Side-chain edits to a minibinder against Cellulomonas SsgA

The binder covered a patch of strands and neighbouring loops on the sporulation and cell division protein SsgA from Cellulomonas. Valine, leucine and threonine side chains formed a largely nonpolar floor, bordered by aspartates and an arginine. Nothing was measured for binding, and every structure and outcome here came from computational prediction.

Target sequence: MSETGATPVLTSADCVLVRTSATVATTVHREGAHLVVHFLQPGGVTRWMWPCEVVAAALRHPGTVSGDDAVHVVADPDTADLVVTLDGAEGSVLLAVPGDAVRTALSR

Starting binder sequence: MSEASFERFLKELEEAWEEEKKGGDPYERILQIIDEKFREIASKDPDELYEWIFAVFRAAKNGNPYMRYVVRYVFIFLRRRQ

Computed backbone of the complex, before any changes:
Amino acid sequence: MSETGATPVLTSADCVLVRTSATVATTVHREGAHLVVHFLQPGGVTRWMWPCEVVAAALRHPGTVSGDDAVHVVADPDTADLVVTLDGAEGSVLLAVPGDAVRTALSR
Amino acid sequence: MSEASFERFLKELEEAWEEEKKGGDPYERILQIIDEKFREIASKDPDELYEWIFAVFRAAKNGNPYMRYVVRYVFIFLRRRQ
Repeated sequence: MSETGATPVLTSADCVLVRTSATVATTVHREGAHLVVHFLQPGGVTRWMWPCEVVAAALRHPGTVSGDDAVHVVADPDTADLVVTLDGAEGSVLLAVPGDAVRTALSR
Repeated sequence: MSEASFERFLKELEEAWEEEKKGGDPYERILQIIDEKFREIASKDPDELYEWIFAVFRAAKNGNPYMRYVVRYVFIFLRRRQ
């Protein structure tokens, strides 16, 4: 049985699927060296793990793309909001992510 | 998306950047090249535009300093479409 005294503090955000302009309800929280991202959709919840160092590097160097083969993160130099590409088996997704939510999650 | 077309686009950007070393201001020329290409793609095949955005981000990860201007343009372009 796990001790739940470290219940994660979830940060809520609305991400945008860039291709369709659709809004995706999202929660972000930190678990160790990763940000755990949940996309809340009518068909269920999609879970991603983004390395904190990938995201933090993107925030430190706006306009510079950070990431690996599955996930690219780049911060807007003017607003510090993020664009994230998620490359999965059924295709690629381009996502706009509020920078404030990510910064909050990283600080916790 | 034609990879040959994307490679020609990158070459044009690189050539514009190298002109900066000769005392010009390459920023305006780089923006013009990007804007013309993205407007062309958007008018012909809007879905191809997102393939180009993915290709830009992949190229920028390992790319030259001028790719920052391309990435910045992508953000401006995306904000206009929101």

The 82-residue starting design, the first baseline, faced the target with helices 3 and 4. Its Tyr50, Ile53, Phe54, Phe57 and Phe75 covered the floor, while its Asp47, Arg72 and Arg79 formed salt bridges at the border.

The first variant, E14R/K61A, came out level with the baseline. Binder position 14, in helix 1, made no lasting target contact either way. In helix 3, Lys61 had rested against target Val65 and hydrogen-bonded to the Gly67 backbone, whereas alanine only grazed Val65 and His72. A new contact between binder Ala60 and target Val65 may have compensated. Neither edit was kept.

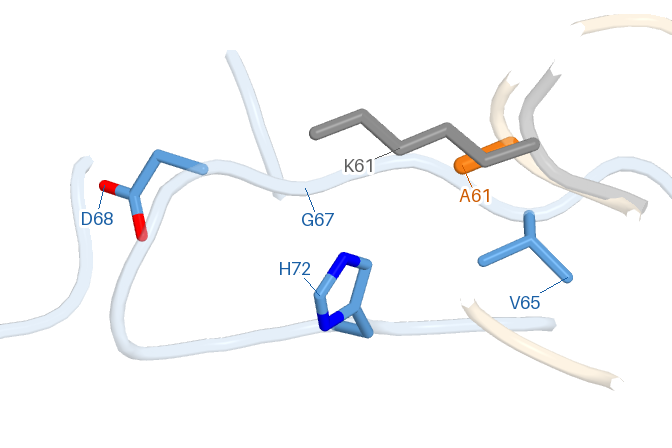
K61A beside target Val65, Gly67, Asp68 and His72, with the old side chain gray, the new one orange and target residues blue. The close-ups each come from a single predicted structure, whose polar contacts are dashed; some don't hold up in repeat predictions, and the text doesn't count them.

F54Y/F57L/L78E was inferior by the score, and the binder could not be placed reliably. Phe54 had covered target Thr85 and Ser92 through Leu94, and Phe57 had covered target Val65, Val74, Val83 and Thr85. Adding a hydroxyl over this floor, or a charge at position 78 near target Val18, could have been costly, but no edit was isolated.

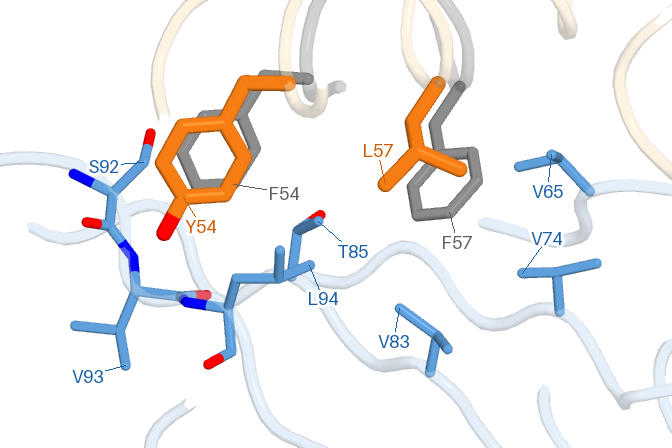
F54Y and F57L with target Val65, Val74, Val83, Thr85 and Ser92 through Leu94.

Y50Q/A60D left the score about unchanged. Tyr50 had lain against target Val18, Arg19 and Leu94; glutamine kept Leu94 and hydrogen-bonded to the target's Ser92 backbone. Asp60 only brushed target Gly63 and Thr64. The binder shifted and its Lys61 lost its contacts, so this looked like an even trade, and the baseline stayed.

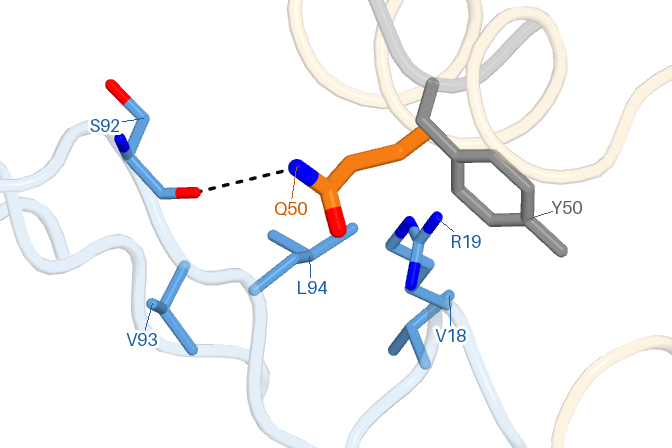
Y50Q with target Val18, Arg19, Ser92, Val93 and Leu94.

Y50F/R72K/R79I fell behind in the prediction, with no dependable binding position. In helix 4, Arg72 had paired with target Asp78, and Arg79 with Asp76 and Asp78. Lysine retained a charge but isoleucine did not, plausibly leaving this acidic edge poorly matched. The loss of Tyr50's hydroxyl could not be judged separately.

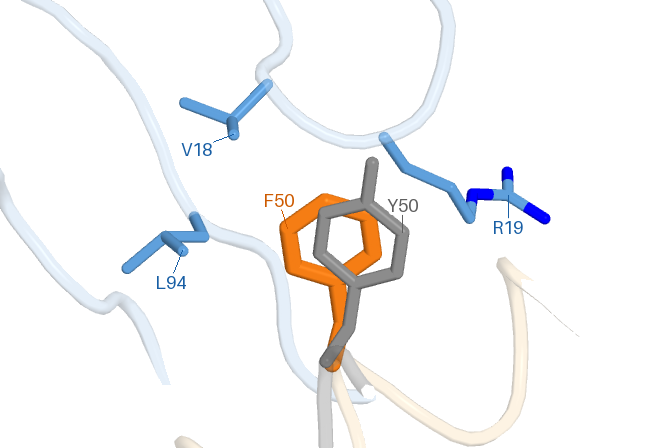
Y50F with target Val18, Arg19 and Leu94.

I53F/V71Y was also inferior by the score, and its placement was uncertain. Binder Ile53 had touched target Leu94, and binder Val71 had sat against target Gly63. Aromatic rings may have needed more room than these branched side chains occupied.

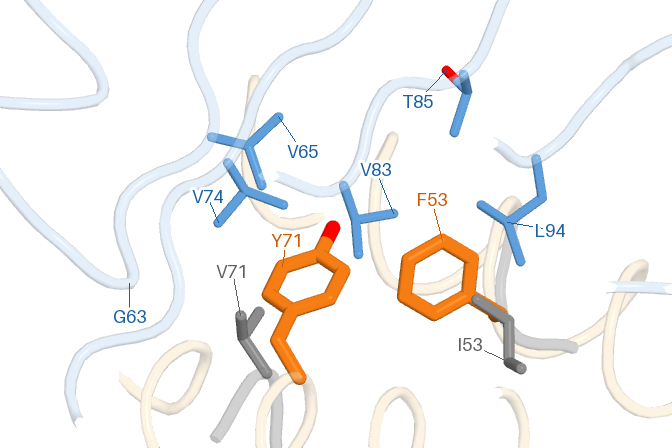
I53F and V71Y laid onto the baseline pose, near target Gly63, Val65, Val74, Val83, Thr85 and Leu94.

With R79W/Q82M, the design came out behind and lacked a trustworthy pose. Tryptophan could not reproduce Arg79's salt bridges to target Asp76 and Asp78. That seemed the likelier cause, since the binder's terminal Gln82 had only skimmed target Val16 and Ser21.

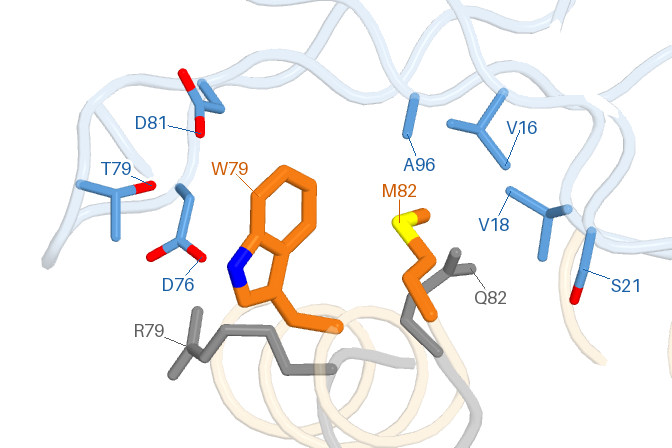
R79W and Q82M near target Val16, Val18, Ser21, Asp76, Thr79, Asp81 and Ala96.

The score rated D47L/R81E inferior, and the docking was unresolved. Leucine removed the charge with which Asp47, in helix 3, had paired with target Arg19. Binder Arg81 had no stable target contact, so the lost salt bridge was the more direct explanation, though the charge reversal could have contributed.

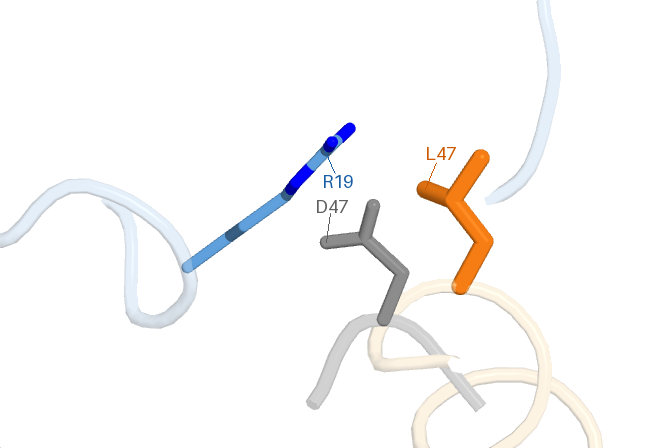
D47L beside target Arg19.

F57I/F75L came out far ahead in the prediction and became the baseline. Ile57 kept target Val65 and Thr85 but gave up Val74 and Val83. Leu75, in helix 4, kept target Val74, Asp76 and Val83 but released Ala75 and Pro77. Binder Arg58 gained a salt bridge to target Asp87, and binder Ala60 and Val71 settled against target Val65. Smaller nonpolar side chains perhaps let the helices seat better, with the credit belonging to the pair.

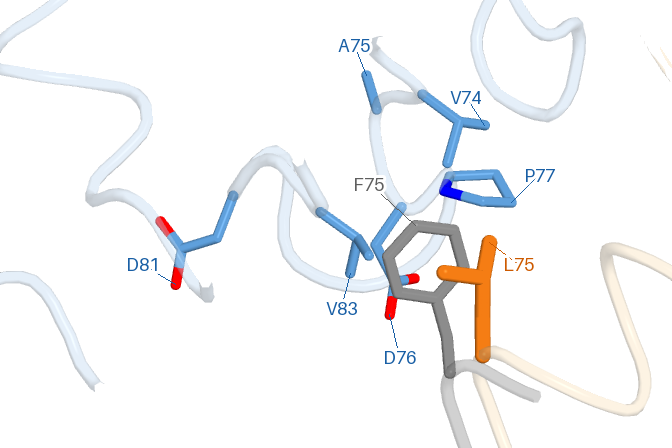
F75L with target Val74 through Pro77, Asp81 and Val83.

A60V/R72Y was far inferior by the score and yielded no reliable complex. Ala60 had been touching target Val65, where a branched side chain might have crowded the fit. Tyrosine also removed the charge that had paired Arg72 with target Asp78.

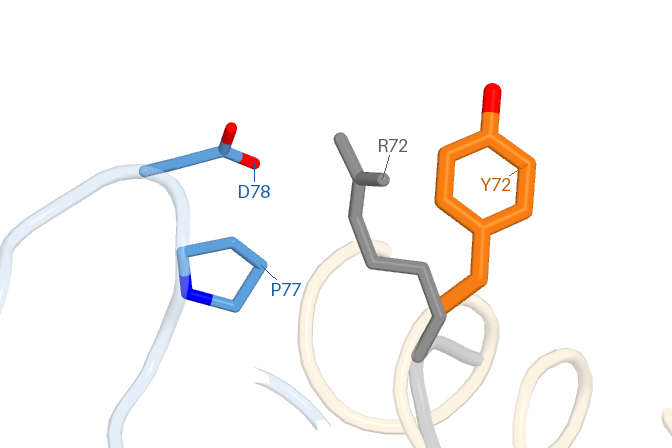
R72Y laid onto the baseline pose, beside target Pro77 and Asp78.

K21R/F54M/K61A proved superior by the score, and all three edits were carried forward. Met54 covered the same target residues as phenylalanine, Thr85 and Ser92 through Leu94, and its flexibility may have suited these strands. Ala61 reduced lysine's contacts with target Gly67 and His72 to a light touch on Val65 and His72, while binder Arg58 reached target His72. Position 21 stayed off the interface. K61A had earlier been part of a neutral variant, which hinted at Met54 without isolating it.

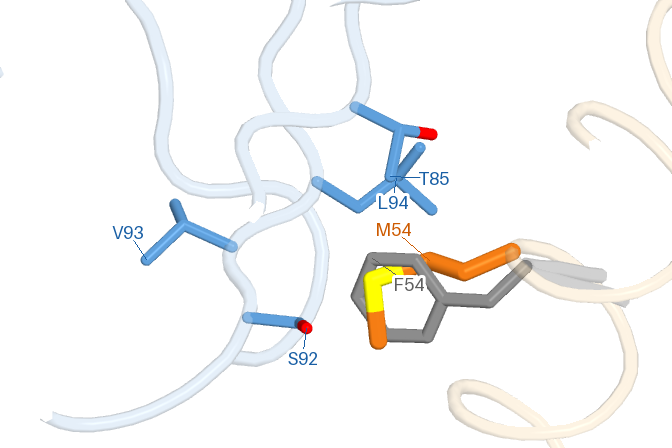
F54M with target Thr85, Ser92, Val93 and Leu94.

A60F/R68N/L75F landed far behind in the prediction. The binder shifted: Phe60 only grazed target Val65, Asn68 met target Pro77, and Phe75 traded target Val74 for Asp81 and Ala96. Binder Arg58 lost target His72, and binder Val71 lost target Val65. The added rings may have pushed the helices out of place despite the new contacts.

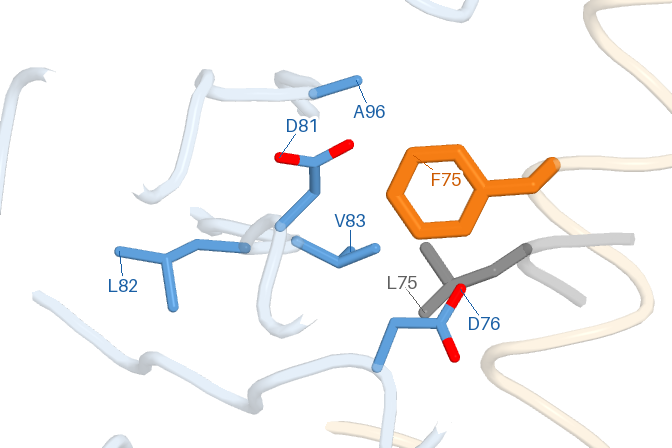
L75F near target Asp76, Asp81, Leu82, Val83 and Ala96, with the baseline binder laid onto the new pose.

By the score, M54N/A60I/R79M was far inferior, with no credible placement. Asparagine put a short polar group where Met54 had covered target Val93 and Leu94, isoleucine added bulk beside target Val65, and methionine removed Arg79's charge beside target Asp76 and Asp78. Any of these could have hurt.

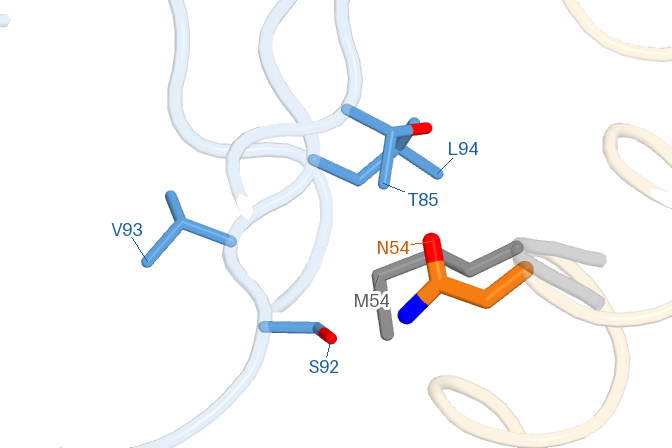
M54N with target Thr85, Ser92, Val93 and Leu94.

Y50E/A60G roughly tied with the baseline and was not adopted. Tyr50 had touched target Val18 and Arg19; glutamate touched Arg19 and Leu94 and hydrogen-bonded to the Arg19 backbone. Gly60 largely let go of target Val65, which binder Ala61 took up. Position 50 again seemed able to accept a long polar side chain.

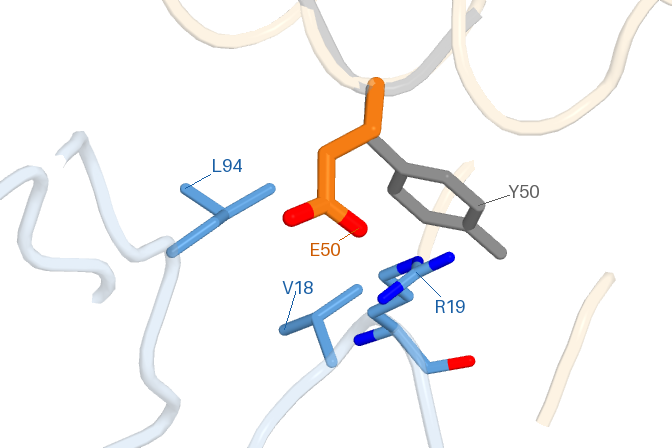
Y50E with target Val18, Arg19 and Leu94.

A60L/R68L came out far behind, without a settled pose. Binder Arg68 had only brushed target Thr64, while Leu60 enlarged a side chain already against target Val65. Every larger nonpolar residue tried at position 60 belonged to a much poorer variant, suggesting crowding, although the smaller, polar aspartate had been accommodated with a shift.

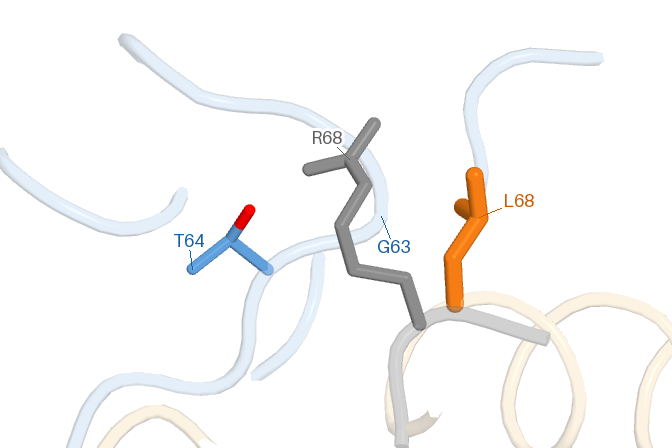
R68L laid onto the baseline pose, beside target Gly63 and Thr64.

P46E/V56I/A60G pulled ahead in the prediction and became the baseline. Gly60 again yielded target Val65 to binder Ala61. Binder Tyr50 exchanged target Val18 for Leu94, and binder Arg79 pressed against target Asp78. Positions 46 and 56 in helix 3 made no lasting target contact, and A60G had also appeared in a tie, so the contacts did not fully explain the gain.

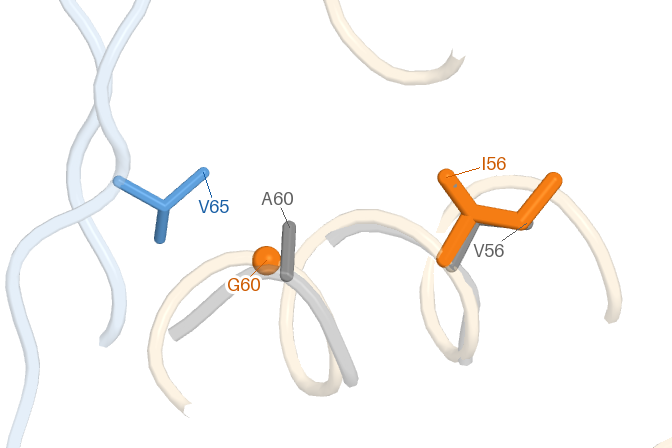
A60G and V56I near target Val65.

Y50W/R58S/L75Y was far inferior by the score, and its position on the target was uncertain. Serine was too short and uncharged to replace Arg58, which had touched target His72, paired with Asp87 and hydrogen-bonded to Ser92. Larger rings also replaced Tyr50 beside target Arg19 and Leu94, and Leu75 over target Val74 and Val83, possibly crowding both sites.

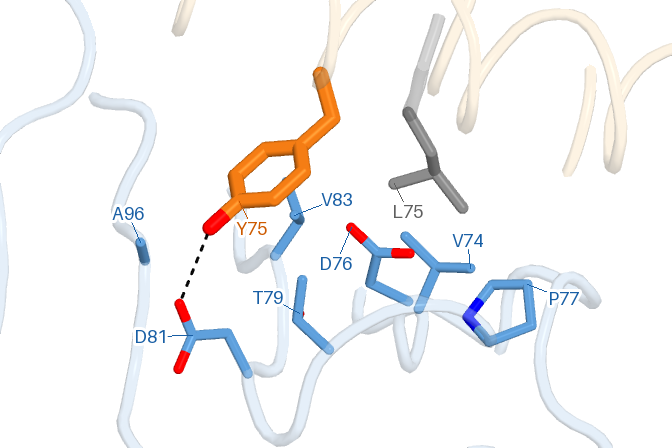
L75Y near target Val74, Asp76, Pro77, Thr79, Asp81, Val83 and Ala96.

The best design carried K21R/P46E/F54M/V56I/F57I/A60G/K61A/F75L. It came out far ahead of the start, with a confidently predicted interface.

Final binder sequence: MSEASFERFLKELEEAWEEERKGGDPYERILQIIDEKFREIASKDEDELYEWIMAIIRAGANGNPYMRYVVRYVLIFLRRRQ

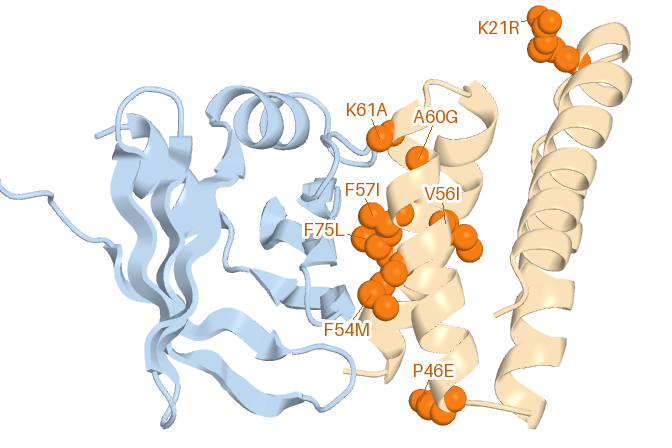
The final complex, with the target pale blue, the binder pale orange and side chains that differ from the start as orange spheres.

The predictions favored moderately sized nonpolar side chains over the target's floor: binder Met54 on Thr85 and Ser92 through Leu94, Ile57 and Val71 at Val65, and Leu75 on Val74 and Val83. Small residues suited binder positions 60 and 61 beside target Val65. Around the border, they favored complementary charges: binder Asp47 for target Arg19, Arg58 for target Asp87, and Arg72 and Arg79 for target Asp78, with Arg79 also reaching Asp76. Binder position 50 kept tyrosine but appeared to tolerate glutamine or glutamate. Because edits always came in groups, the warnings were inferences: avoid removing those charges, adding nonpolar bulk at position 60, placing a short polar residue at 54, or putting aromatic rings at 71 and 75.